The target is the sex-regulated protein janus-B from the tick Rhipicephalus microplus, possibly a single domain of it, and the binder is a 69-residue minibinder. Every structure and every binding effect described here comes from computation; none has been measured at the bench.

Target sequence: MSECSSLESIPEVKLDNGRFKYVLIKVHDKTDPNRSKLLVRGSASATYHADIYEREMSKIESNSDFETECLGGGRIIHNPDCGEIKVFGYSQGYGQADHSKAVEILKRNFPDYKSITWSNEGY

Starting binder sequence: DEEELVELLKEILTERDYAYFRQAYHEIARGRGAAELINSPRMQELRRKYPEAAEAMEQLFALALRAAQ

A model of the two together, with the target as the first chain:
């Protein structure tokens, strides 16, 4: 069984520490139009936002029930020592993600963090 | 092979142009919009802007079309 055998098994968040690119991904269940999931994916090793999205798309769409869509991107500063996340900027290739949706997801996944914020400023 | 062609595009294209090409590629591989995307004014502009990548783009389109079957 892969971690992408069901929507529930796909982690909502995968981040690095520090400052890195991120993308907001929508996963659609092709067998049920009422079922979808938003993912936050960030990687410090990615040269382009497309590198992050395409890696996730390849893994998730290995299950033929799923299709993905990149909803834009930006950057994240993640300081786990201080319990802080800042979401900002945009992707030149995919446009600016709705950072408020990313923050909703991040707050749910890091409930003990002291500060999780967003801004549409920056790059 | 697909990975080699993709790496060549990343060396030549800007991030914006690479993302546009790859989004079109994936739609074609899903069986959607091949004629419209391959022949679009923006895709033709990409071919003219990056003549050194044009053959790789054509080979990638052929791979996407095969995947759509």
């Amino acid at each position: 069984m892969s971690e992408c055998s069901s929507l529930e098994s796909i982690p909502e968040v995968k981040l690095d520490n520090g400052r890195f690119k991120y993308v907001l991904i929508k996963v659609h269940d092709k067998t049920d139009p009422n079922r979808s999931k938003l993912l936050v994916r960030g990687s410090a090793s990615a040269t382009y936002h497309a590198d992050i999205y395409e890696r996730e798309m390849s893994k998730i769409e290995s299950n033929s029930d799923f299709e993905t869509e990149c909803l834009g991107g930006g950057r994240i500063i993640h300081n786990p020592d201080c319990g802080e996340i800042k979401v900002f900027g945009y992707s030149q290739g995919y446009g600016q993600a709705d950072h408020s949706k990313a923050v909703e997801i991040l707050k749910r996944n890091f409930p003990d963090y002291k500060s999780i914020t967003w801004s549409n400023e920056g790059y | 092979d697909e990975e080699e062609l993709v790496e060549l595009l990343k060396e030549i294209l800007t991030e914006r142009d690479y993302a546009y090409f790859r989004q079109a590629y994936h739609e074609i591989a899903r069986g959607r919009g091949a004629a419209e995307l391959i022949n679009s004014p923006r895709m033709q502009e990409l071919r003219r802007k990056y003549p050194e990548a044009a053959e790789a783009m054509e080979q990638l389109f052929a791979l996407a079309l095969r995947a759509a079957q």

In the modelled complex, the binder lies against a target helix that runs through His49, Asp51, Glu54, Met57 and Glu61, and it also reaches the strand residues Glu67 and Thr68 and the loop residues Tyr48 and Gly93 to Tyr94. Most of the contact comes from the binder's second helix. There, Glu15 rests against target Tyr48 and hydrogen-bonds to both the side chain and the backbone of His49. Tyr18 covers Tyr48 and Ala50 and hydrogen-bonds to Glu54, while Ala19 sits against Gly93. Arg22 pairs with Glu54, Gln23 lies on Tyr94, His26 meets Met57, and Arg30 pairs with Glu61 and Glu67 while hydrogen-bonding to the backbone of Thr68. Outside this helix, Lys10 forms a salt bridge with Asp51, the backbone of Leu13 hydrogen-bonds to Tyr48, and Arg32 pairs with Glu67. One feature looks unfavorable: binder Glu27 lies near target Glu67, and both are negatively charged.

Each trial below is compared with the parent sequence, meaning the best design up to that point.

### Trial 1: valine 6 to isoleucine, histidine 26 to arginine

Per the model, valine 6 to isoleucine combined with histidine 26 to arginine probably lowers affinity for the target, and by a large margin. In the parent sequence, Val6 in the first helix has no steady contact with the target, while His26 in the second helix sits against target Met57. With both changes in place, the model no longer settles on a reliable docked arrangement, so no new contacts can be read. A charged arginine may suit the largely nonpolar Met57 poorly, but the two changes are not separated here. The parent sequence stays as it was.

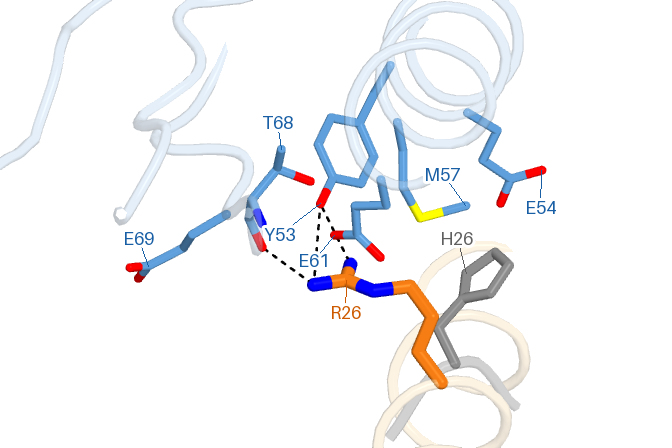
Close-up of histidine 26 to arginine, with the old side chain in gray, the new one in orange and target residues Tyr53, Glu54, Met57, Glu61, Thr68 and Glu69 in blue. Each close-up shows one of several predicted models, with close polar atoms joined by dashes; the discussion ignores those that don't recur across predictions.

### Trial 2: glutamate 3 to alanine, glutamine 23 to methionine

With glutamate 3 to alanine and glutamine 23 to methionine introduced, the predicted affinity of the binder for the target holds steady. Glu3, in the first helix, has no lasting target contact, and neither does the alanine that replaces it. At position 23, in the second helix, glutamine and methionine both lie against target Tyr94. Methionine is similar in length to glutamine, which may be why this contact survives. Neither change is carried forward.

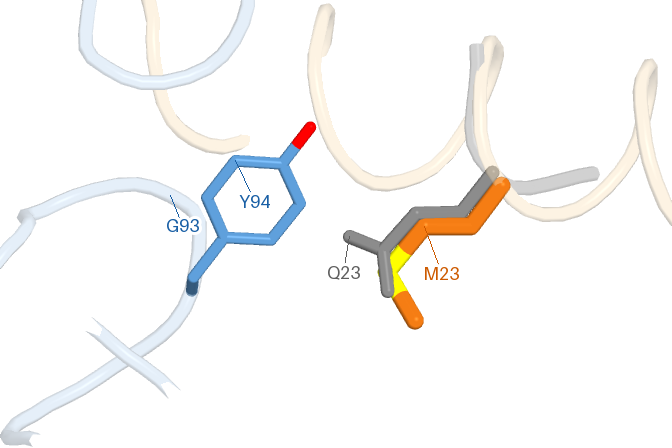
Close-up of glutamine 23 to methionine beside target residues Gly93 and Tyr94.

### Trial 3: histidine 26 to leucine

It is the histidine 26 to leucine variant whose binding to the target is assessed here, and that binding is predicted to be far weaker than that of the parent sequence. His26 touches target Met57 in the parent sequence, but the leucine variant yields no dependable docked model. Leucine is nonpolar and should in principle be compatible with methionine, so the known contacts do not explain the size of the drop. The parent sequence keeps its histidine.

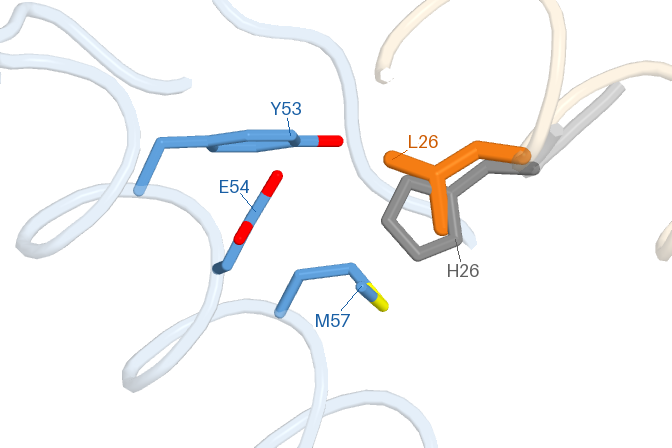
Close-up of histidine 26 to leucine, with target residues Tyr53, Glu54 and Met57.

### Trial 4: tyrosine 18 to asparagine, arginine 32 to phenylalanine

Computed against the parent sequence, tyrosine 18 to asparagine with arginine 32 to phenylalanine comes out strongly negative for binding. Tyr18 covers target Tyr48 and Ala50 and hydrogen-bonds to Glu54, while Arg32, in the loop after the second helix, forms a salt bridge with Glu67. The double variant has no trustworthy placement on the target. Asparagine is much smaller than tyrosine, and phenylalanine has no charge to offer Glu67, so either loss could contribute. The trial does not divide the blame, and neither change is kept.

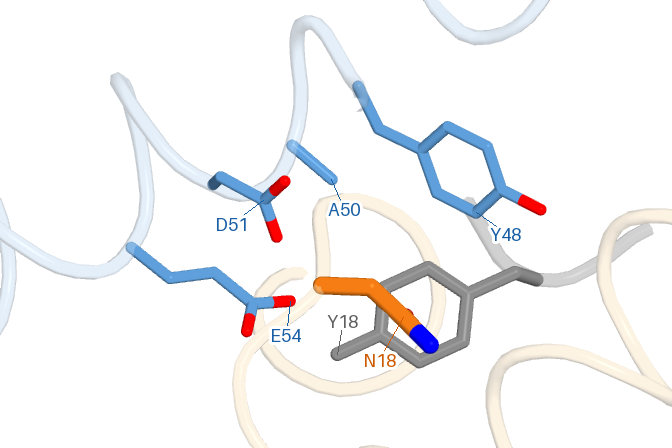
Close-up of tyrosine 18 to asparagine, the variant laid onto the earlier design's pose, with target residues Tyr48, Ala50, Asp51 and Glu54.

### Trial 5: arginine 32 to methionine

Arginine 32 to methionine: a worse binder, by prediction, though the drop is plain rather than large. This change stands alone, so the effect belongs to position 32. The parent's Arg32 pairs with target Glu67; the variant's docking is too uncertain for its contacts to be read. Methionine is uncharged and cannot form that salt bridge, which is the likeliest reason for the decline. Arginine remains in the parent sequence.

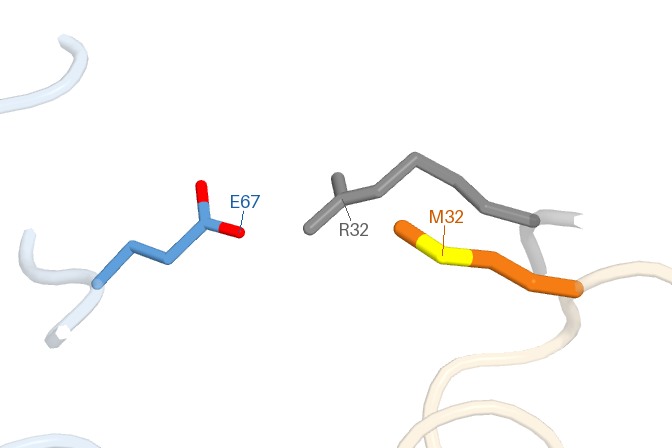
Close-up of arginine 32 to methionine, with target residue Glu67.

### Trial 6: glutamate 15 to isoleucine, arginine 16 to methionine

Where glutamate 15 to isoleucine and arginine 16 to methionine are made, this binder's predicted affinity slips a long way. Both residues lie near the start of the second helix. Glu15 rests on target Tyr48 and hydrogen-bonds to the side chain and backbone of His49, whereas Arg16 makes only glancing contact with Gln92 and Gly93. The variant gives no reliable interface. Isoleucine's side chain cannot hydrogen-bond, so losing the link to His49 is a plausible cause, although arginine 16 to methionine may also play a part. The parent sequence is unchanged.

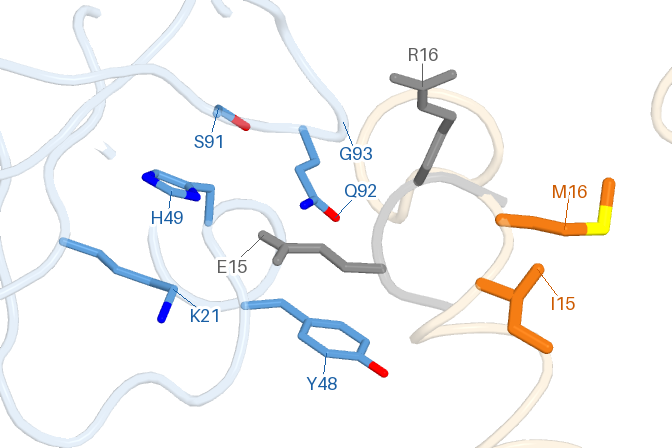
Close-up of glutamate 15 to isoleucine and arginine 16 to methionine, the variant laid onto the earlier design's pose, with target residues Lys21, Tyr48, His49, Ser91, Gln92 and Gly93.

### Trial 7: histidine 26 to arginine

Per the model, histidine 26 to arginine probably lowers affinity for the target, again by a large margin. Here the change is made without any other, so the predicted loss can be assigned to it. His26's contact with target Met57 is replaced by a complex the model cannot place with assurance. As a larger and firmly charged residue, arginine may fit poorly beside methionine. Histidine stays in the parent sequence.

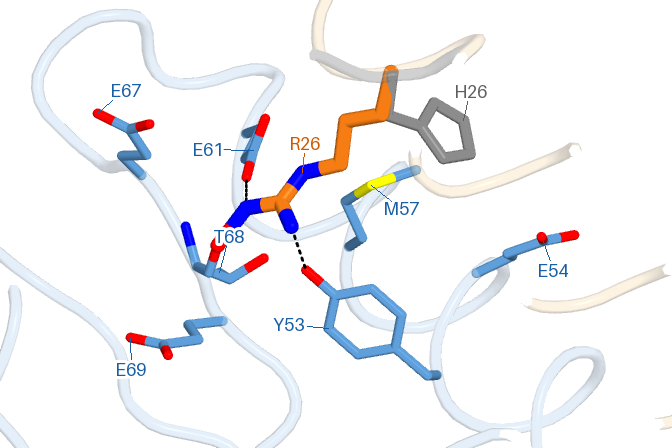
Close-up of histidine 26 to arginine, with target residues Tyr53, Glu54, Met57, Glu61, Glu67, Thr68 and Glu69.

### Trial 8: arginine 22 to methionine, arginine 30 to phenylalanine

With arginine 22 to methionine and arginine 30 to phenylalanine introduced, the predicted affinity of the binder for the target falls sharply. Arg22 lies against target Glu54 and forms a salt bridge with it. Arg30, further along the same helix, pairs with Glu61 and Glu67 and hydrogen-bonds to the backbone of Thr68. No dependable docking is found for the variant. Two positive charges that face acidic target residues are gone, which probably matters, but their separate shares are unknown. Both arginines stay.

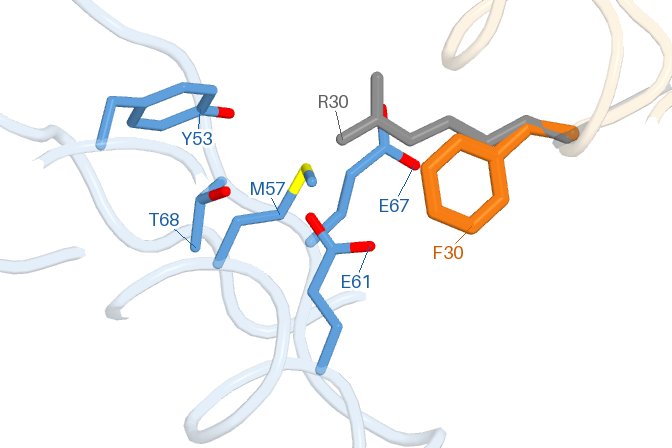
Close-up of arginine 30 to phenylalanine, the variant laid onto the earlier design's pose, with target residues Tyr53, Met57, Glu61, Glu67 and Thr68.

### Trial 9: tyrosine 18 to methionine, histidine 26 to asparagine

It is the variant with tyrosine 18 to methionine and histidine 26 to asparagine whose binding is assessed here, and that binding is predicted to be far weaker than that of the parent sequence. Tyr18 touches target Tyr48 and Ala50 and hydrogen-bonds to Glu54, and His26 touches Met57. The model offers no settled interface for the pair of changes. Methionine has neither tyrosine's aromatic ring nor its hydroxyl, a possible reason for the loss, though asparagine 26 could be equally responsible. The parent sequence is retained.

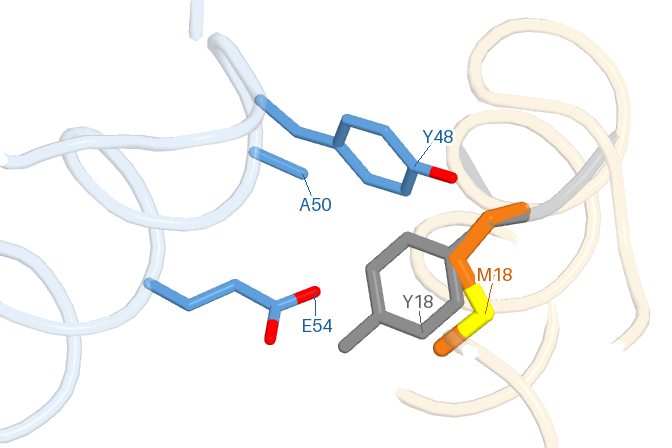
Close-up of tyrosine 18 to methionine, the variant laid onto the earlier design's pose, with target residues Tyr48, Ala50 and Glu54.

### Trial 10: lysine 10 to glutamine, arginine 30 to leucine

Computed against the parent sequence, lysine 10 to glutamine with arginine 30 to leucine is strongly negative for binding. Lys10, in the first helix, forms a salt bridge with target Asp51, and Arg30 makes its salt bridges with Glu61 and Glu67. Docking of the variant is unresolved. Both replacements are uncharged, so the loss of charge pairing is a reasonable explanation, but the trial cannot say which position counts for more. Neither change is adopted.

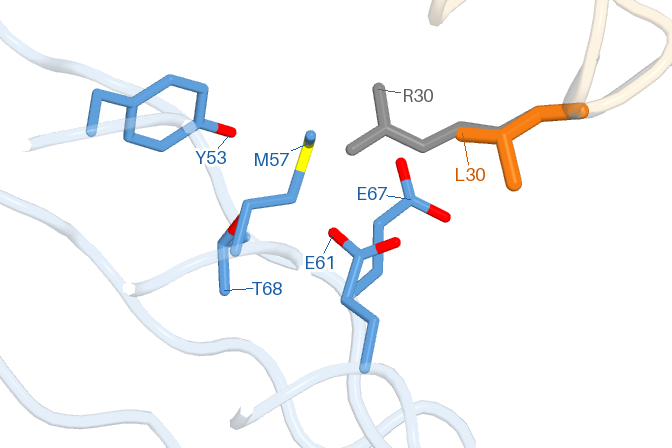
Close-up of arginine 30 to leucine, the variant laid onto the earlier design's pose, with target residues Tyr53, Met57, Glu61, Glu67 and Thr68.

### Trial 11: tyrosine 25 to glutamine

Tyrosine 25 to glutamine: a better binder, by prediction, and plainly so. Position 25 is in the second helix, yet neither the tyrosine nor the glutamine has a steady contact with the target. The one recorded difference is elsewhere: binder Tyr18 now also lies against target Glu54, to which it was already hydrogen-bonded. That extra contact may help, but it hardly accounts for the gain with any certainty. Glutamine 25 is carried forward in the new parent sequence.

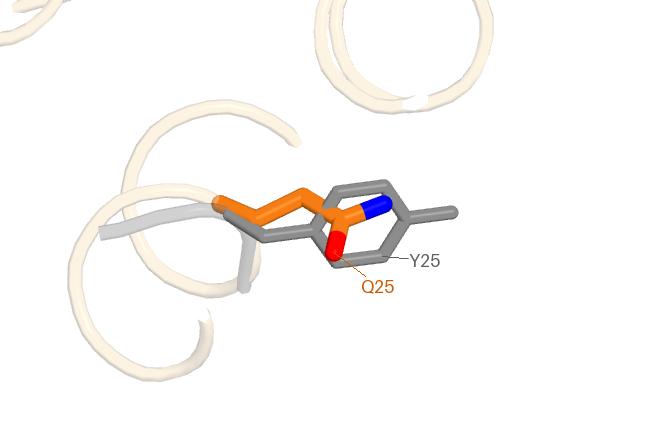
Close-up of tyrosine 25 to glutamine, with no target residue near enough to be drawn.

### Trial 12: arginine 16 to lysine, glutamine 23 to leucine

Where arginine 16 to lysine and glutamine 23 to leucine are made, this binder's predicted affinity climbs by a large margin. Lys16 keeps the light touch on target Gln92 and Gly93 that Arg16 had, and it keeps the positive charge. Leu23 stays against Tyr94, as Gln23 did. Elsewhere, Arg30 loses its salt bridge with Glu67, which would not be expected to help. Nonpolar leucine may suit the aromatic ring of Tyr94, yet methionine at the same position brought no gain in Trial 2, so the cause remains open. Both changes join the parent sequence.

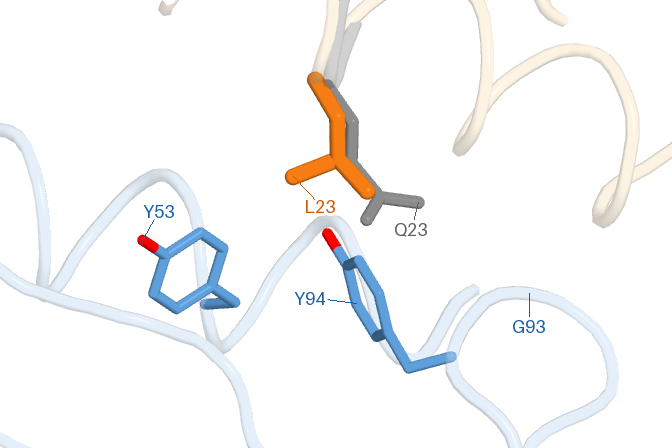
Close-up of glutamine 23 to leucine, with target residues Tyr53, Gly93 and Tyr94.

### Trial 13: threonine 14 to asparagine, alanine 35 to glutamate

Per the model, threonine 14 to asparagine together with alanine 35 to glutamate probably does not alter affinity for the target. Thr14, in the loop between the first two helices, has no steady target contact, while Asn14 just grazes Tyr48. Position 35, in the third helix, is without lasting contact before and after. Arg30 regains its salt bridge with Glu67, but the backbone of Lys10 loses a hydrogen bond to Tyr48. These shifts may offset each other. The parent sequence does not change.

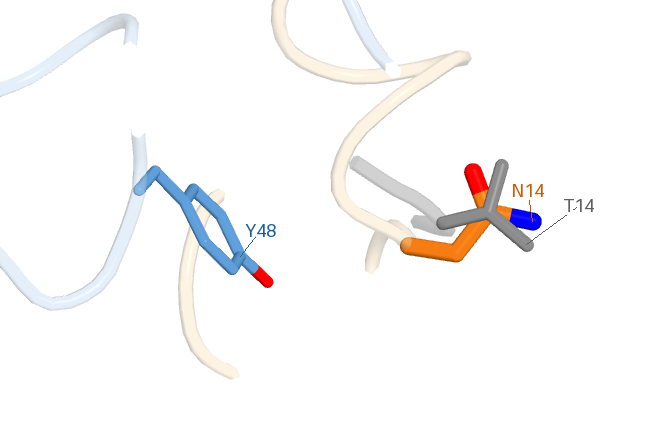
Close-up of threonine 14 to asparagine, with target residue Tyr48.

### Trial 14: leucine 63 to isoleucine

With leucine 63 to isoleucine introduced, the predicted affinity of the binder for the target holds steady. Position 63 belongs to the fifth helix, and neither side chain has a steady contact with the target. The two residues are also alike in size and nonpolar character, so little difference would be expected. Leucine stays in the parent sequence.

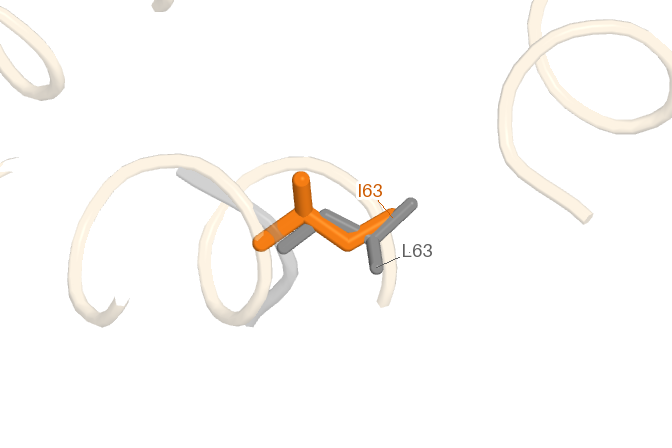
Close-up of leucine 63 to isoleucine, with no target residue near enough to be drawn.

### Trial 15: tyrosine 18 to asparagine, arginine 22 to lysine

It is the variant with tyrosine 18 to asparagine and arginine 22 to lysine whose binding is assessed here, and that binding is predicted to be far weaker than that of the parent sequence. Tyr18 now touches target Tyr48, Ala50 and Glu54 and hydrogen-bonds to Glu54, the same residue that Arg22 pairs with. The variant cannot be docked with any assurance. Lysine preserves the positive charge at 22, so the loss of tyrosine's bulk and aromatic ring is the more obvious suspect, though not an isolated one. Neither change is retained.

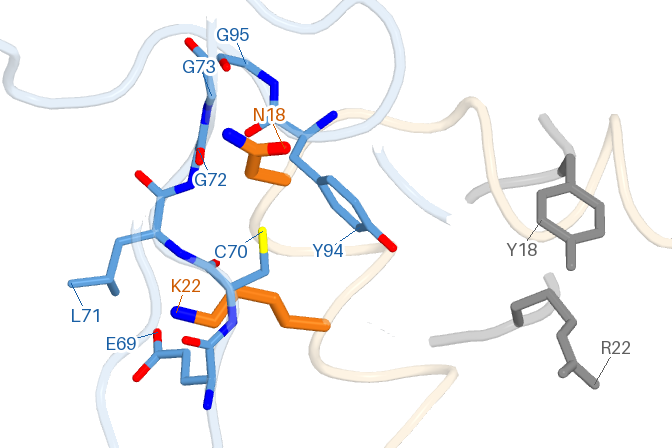
Close-up of tyrosine 18 to asparagine and arginine 22 to lysine, the variant laid onto the earlier design's pose, with target residues Glu69, Cys70, Leu71, Gly72, Gly73, Tyr94 and Gly95.

### Trial 16: leucine 8 to arginine, histidine 26 to leucine

Computed against the parent sequence, leucine 8 to arginine with histidine 26 to leucine is plainly positive for binding. Position 8, in the first helix, has no steady target contact with either residue. Leu26 takes over His26's place against target Met57, a pairing of two nonpolar side chains. Elsewhere, Arg30 recovers its salt bridge with Glu67, and Glu27 is no longer listed close to that same acidic residue, which may ease a repulsion. Leucine 26 alone was predicted to be harmful in Trial 3, so its effect appears to depend on the other changes now present, and which of them matters is unknown. Both changes enter the parent sequence.

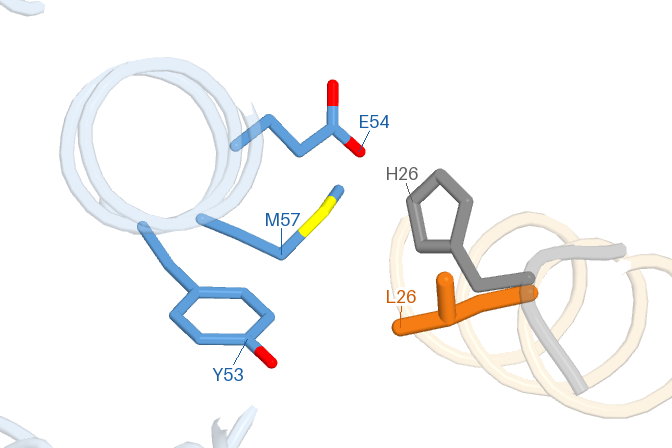
Close-up of histidine 26 to leucine, with target residues Tyr53, Glu54 and Met57.

### Trial 17: lysine 10 to histidine

Lysine 10 to histidine: no change in predicted binding. In the parent sequence, Lys10 lies against target Tyr48, hydrogen-bonds to it through its backbone, and forms a salt bridge with Asp51. His10 gives up the salt bridge and the backbone hydrogen bond, but it hydrogen-bonds to Asp51 and touches Thr47, Tyr48 and Asp51. The new contacts may roughly compensate for the old. Lysine remains.

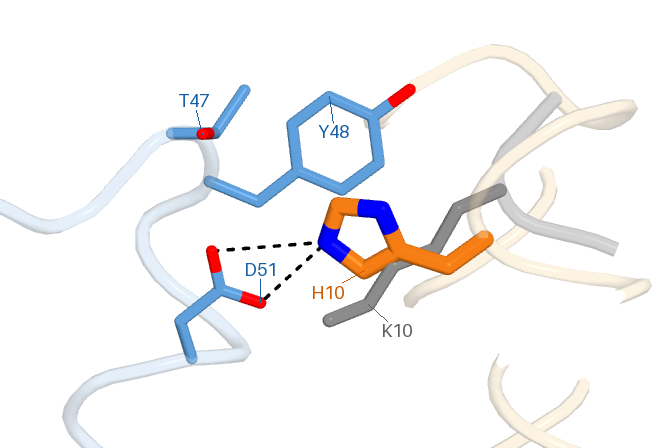
Close-up of lysine 10 to histidine, with target residues Thr47, Tyr48 and Asp51.

### The final design

The best design overall is the parent sequence set in Trial 16. It carries leucine 8 to arginine, arginine 16 to lysine, glutamine 23 to leucine, tyrosine 25 to glutamine and histidine 26 to leucine, and it is predicted to bind far more strongly than the starting design.

Final binder sequence: DEEELVERLKEILTEKDYAYFRLAQLEIARGRGAAELINSPRMQELRRKYPEAAEAMEQLFALALRAAQ

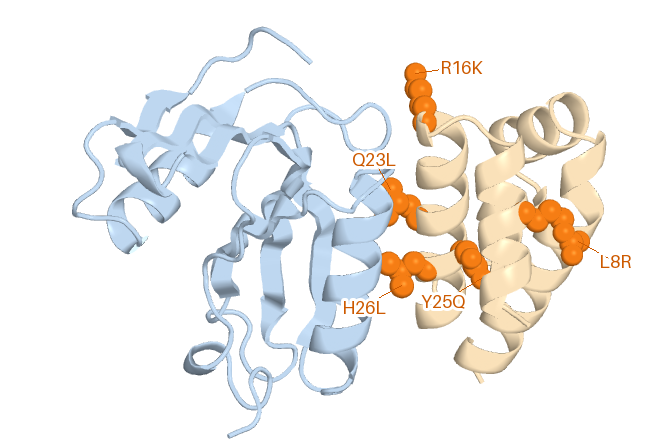
The whole final complex, with the target in pale blue, the binder in pale orange and the side chains that differ from the start shown as orange spheres.

### What this target wants from a binder

The predictions favor a second helix that matches an acidic and aromatic surface. Arginine at 32, opposite target Glu67, has the clearest support, since methionine alone weakens predicted binding. Arginines at 22 and 30, facing Glu54 and the Glu61 and Glu67 pair, are also favored, although they were replaced only alongside other changes. The same caution applies to glutamate at 15, which serves His49, and to tyrosine at 18, which spans Tyr48, Ala50 and Glu54; every variant that removed either one fell sharply.

Position 10 needs a side chain that can engage Asp51, and lysine and histidine are predicted to do so equally well. Position 23 accepts glutamine or methionine against Tyr94, with leucine present in the best design. Position 26 depends on its surroundings: leucine meets Met57 in the final design but fails alone in the starting one, while arginine is predicted to be harmful there by itself. Small alanine 19 sits against Gly93 and Tyr94 but was never varied.

What the predictions advise against is removing positive charge opposite the target's glutamates, or placing a charged arginine beside Met57. Positions without target contact can still matter, as glutamine 25 shows, and the contacts do not fully explain why.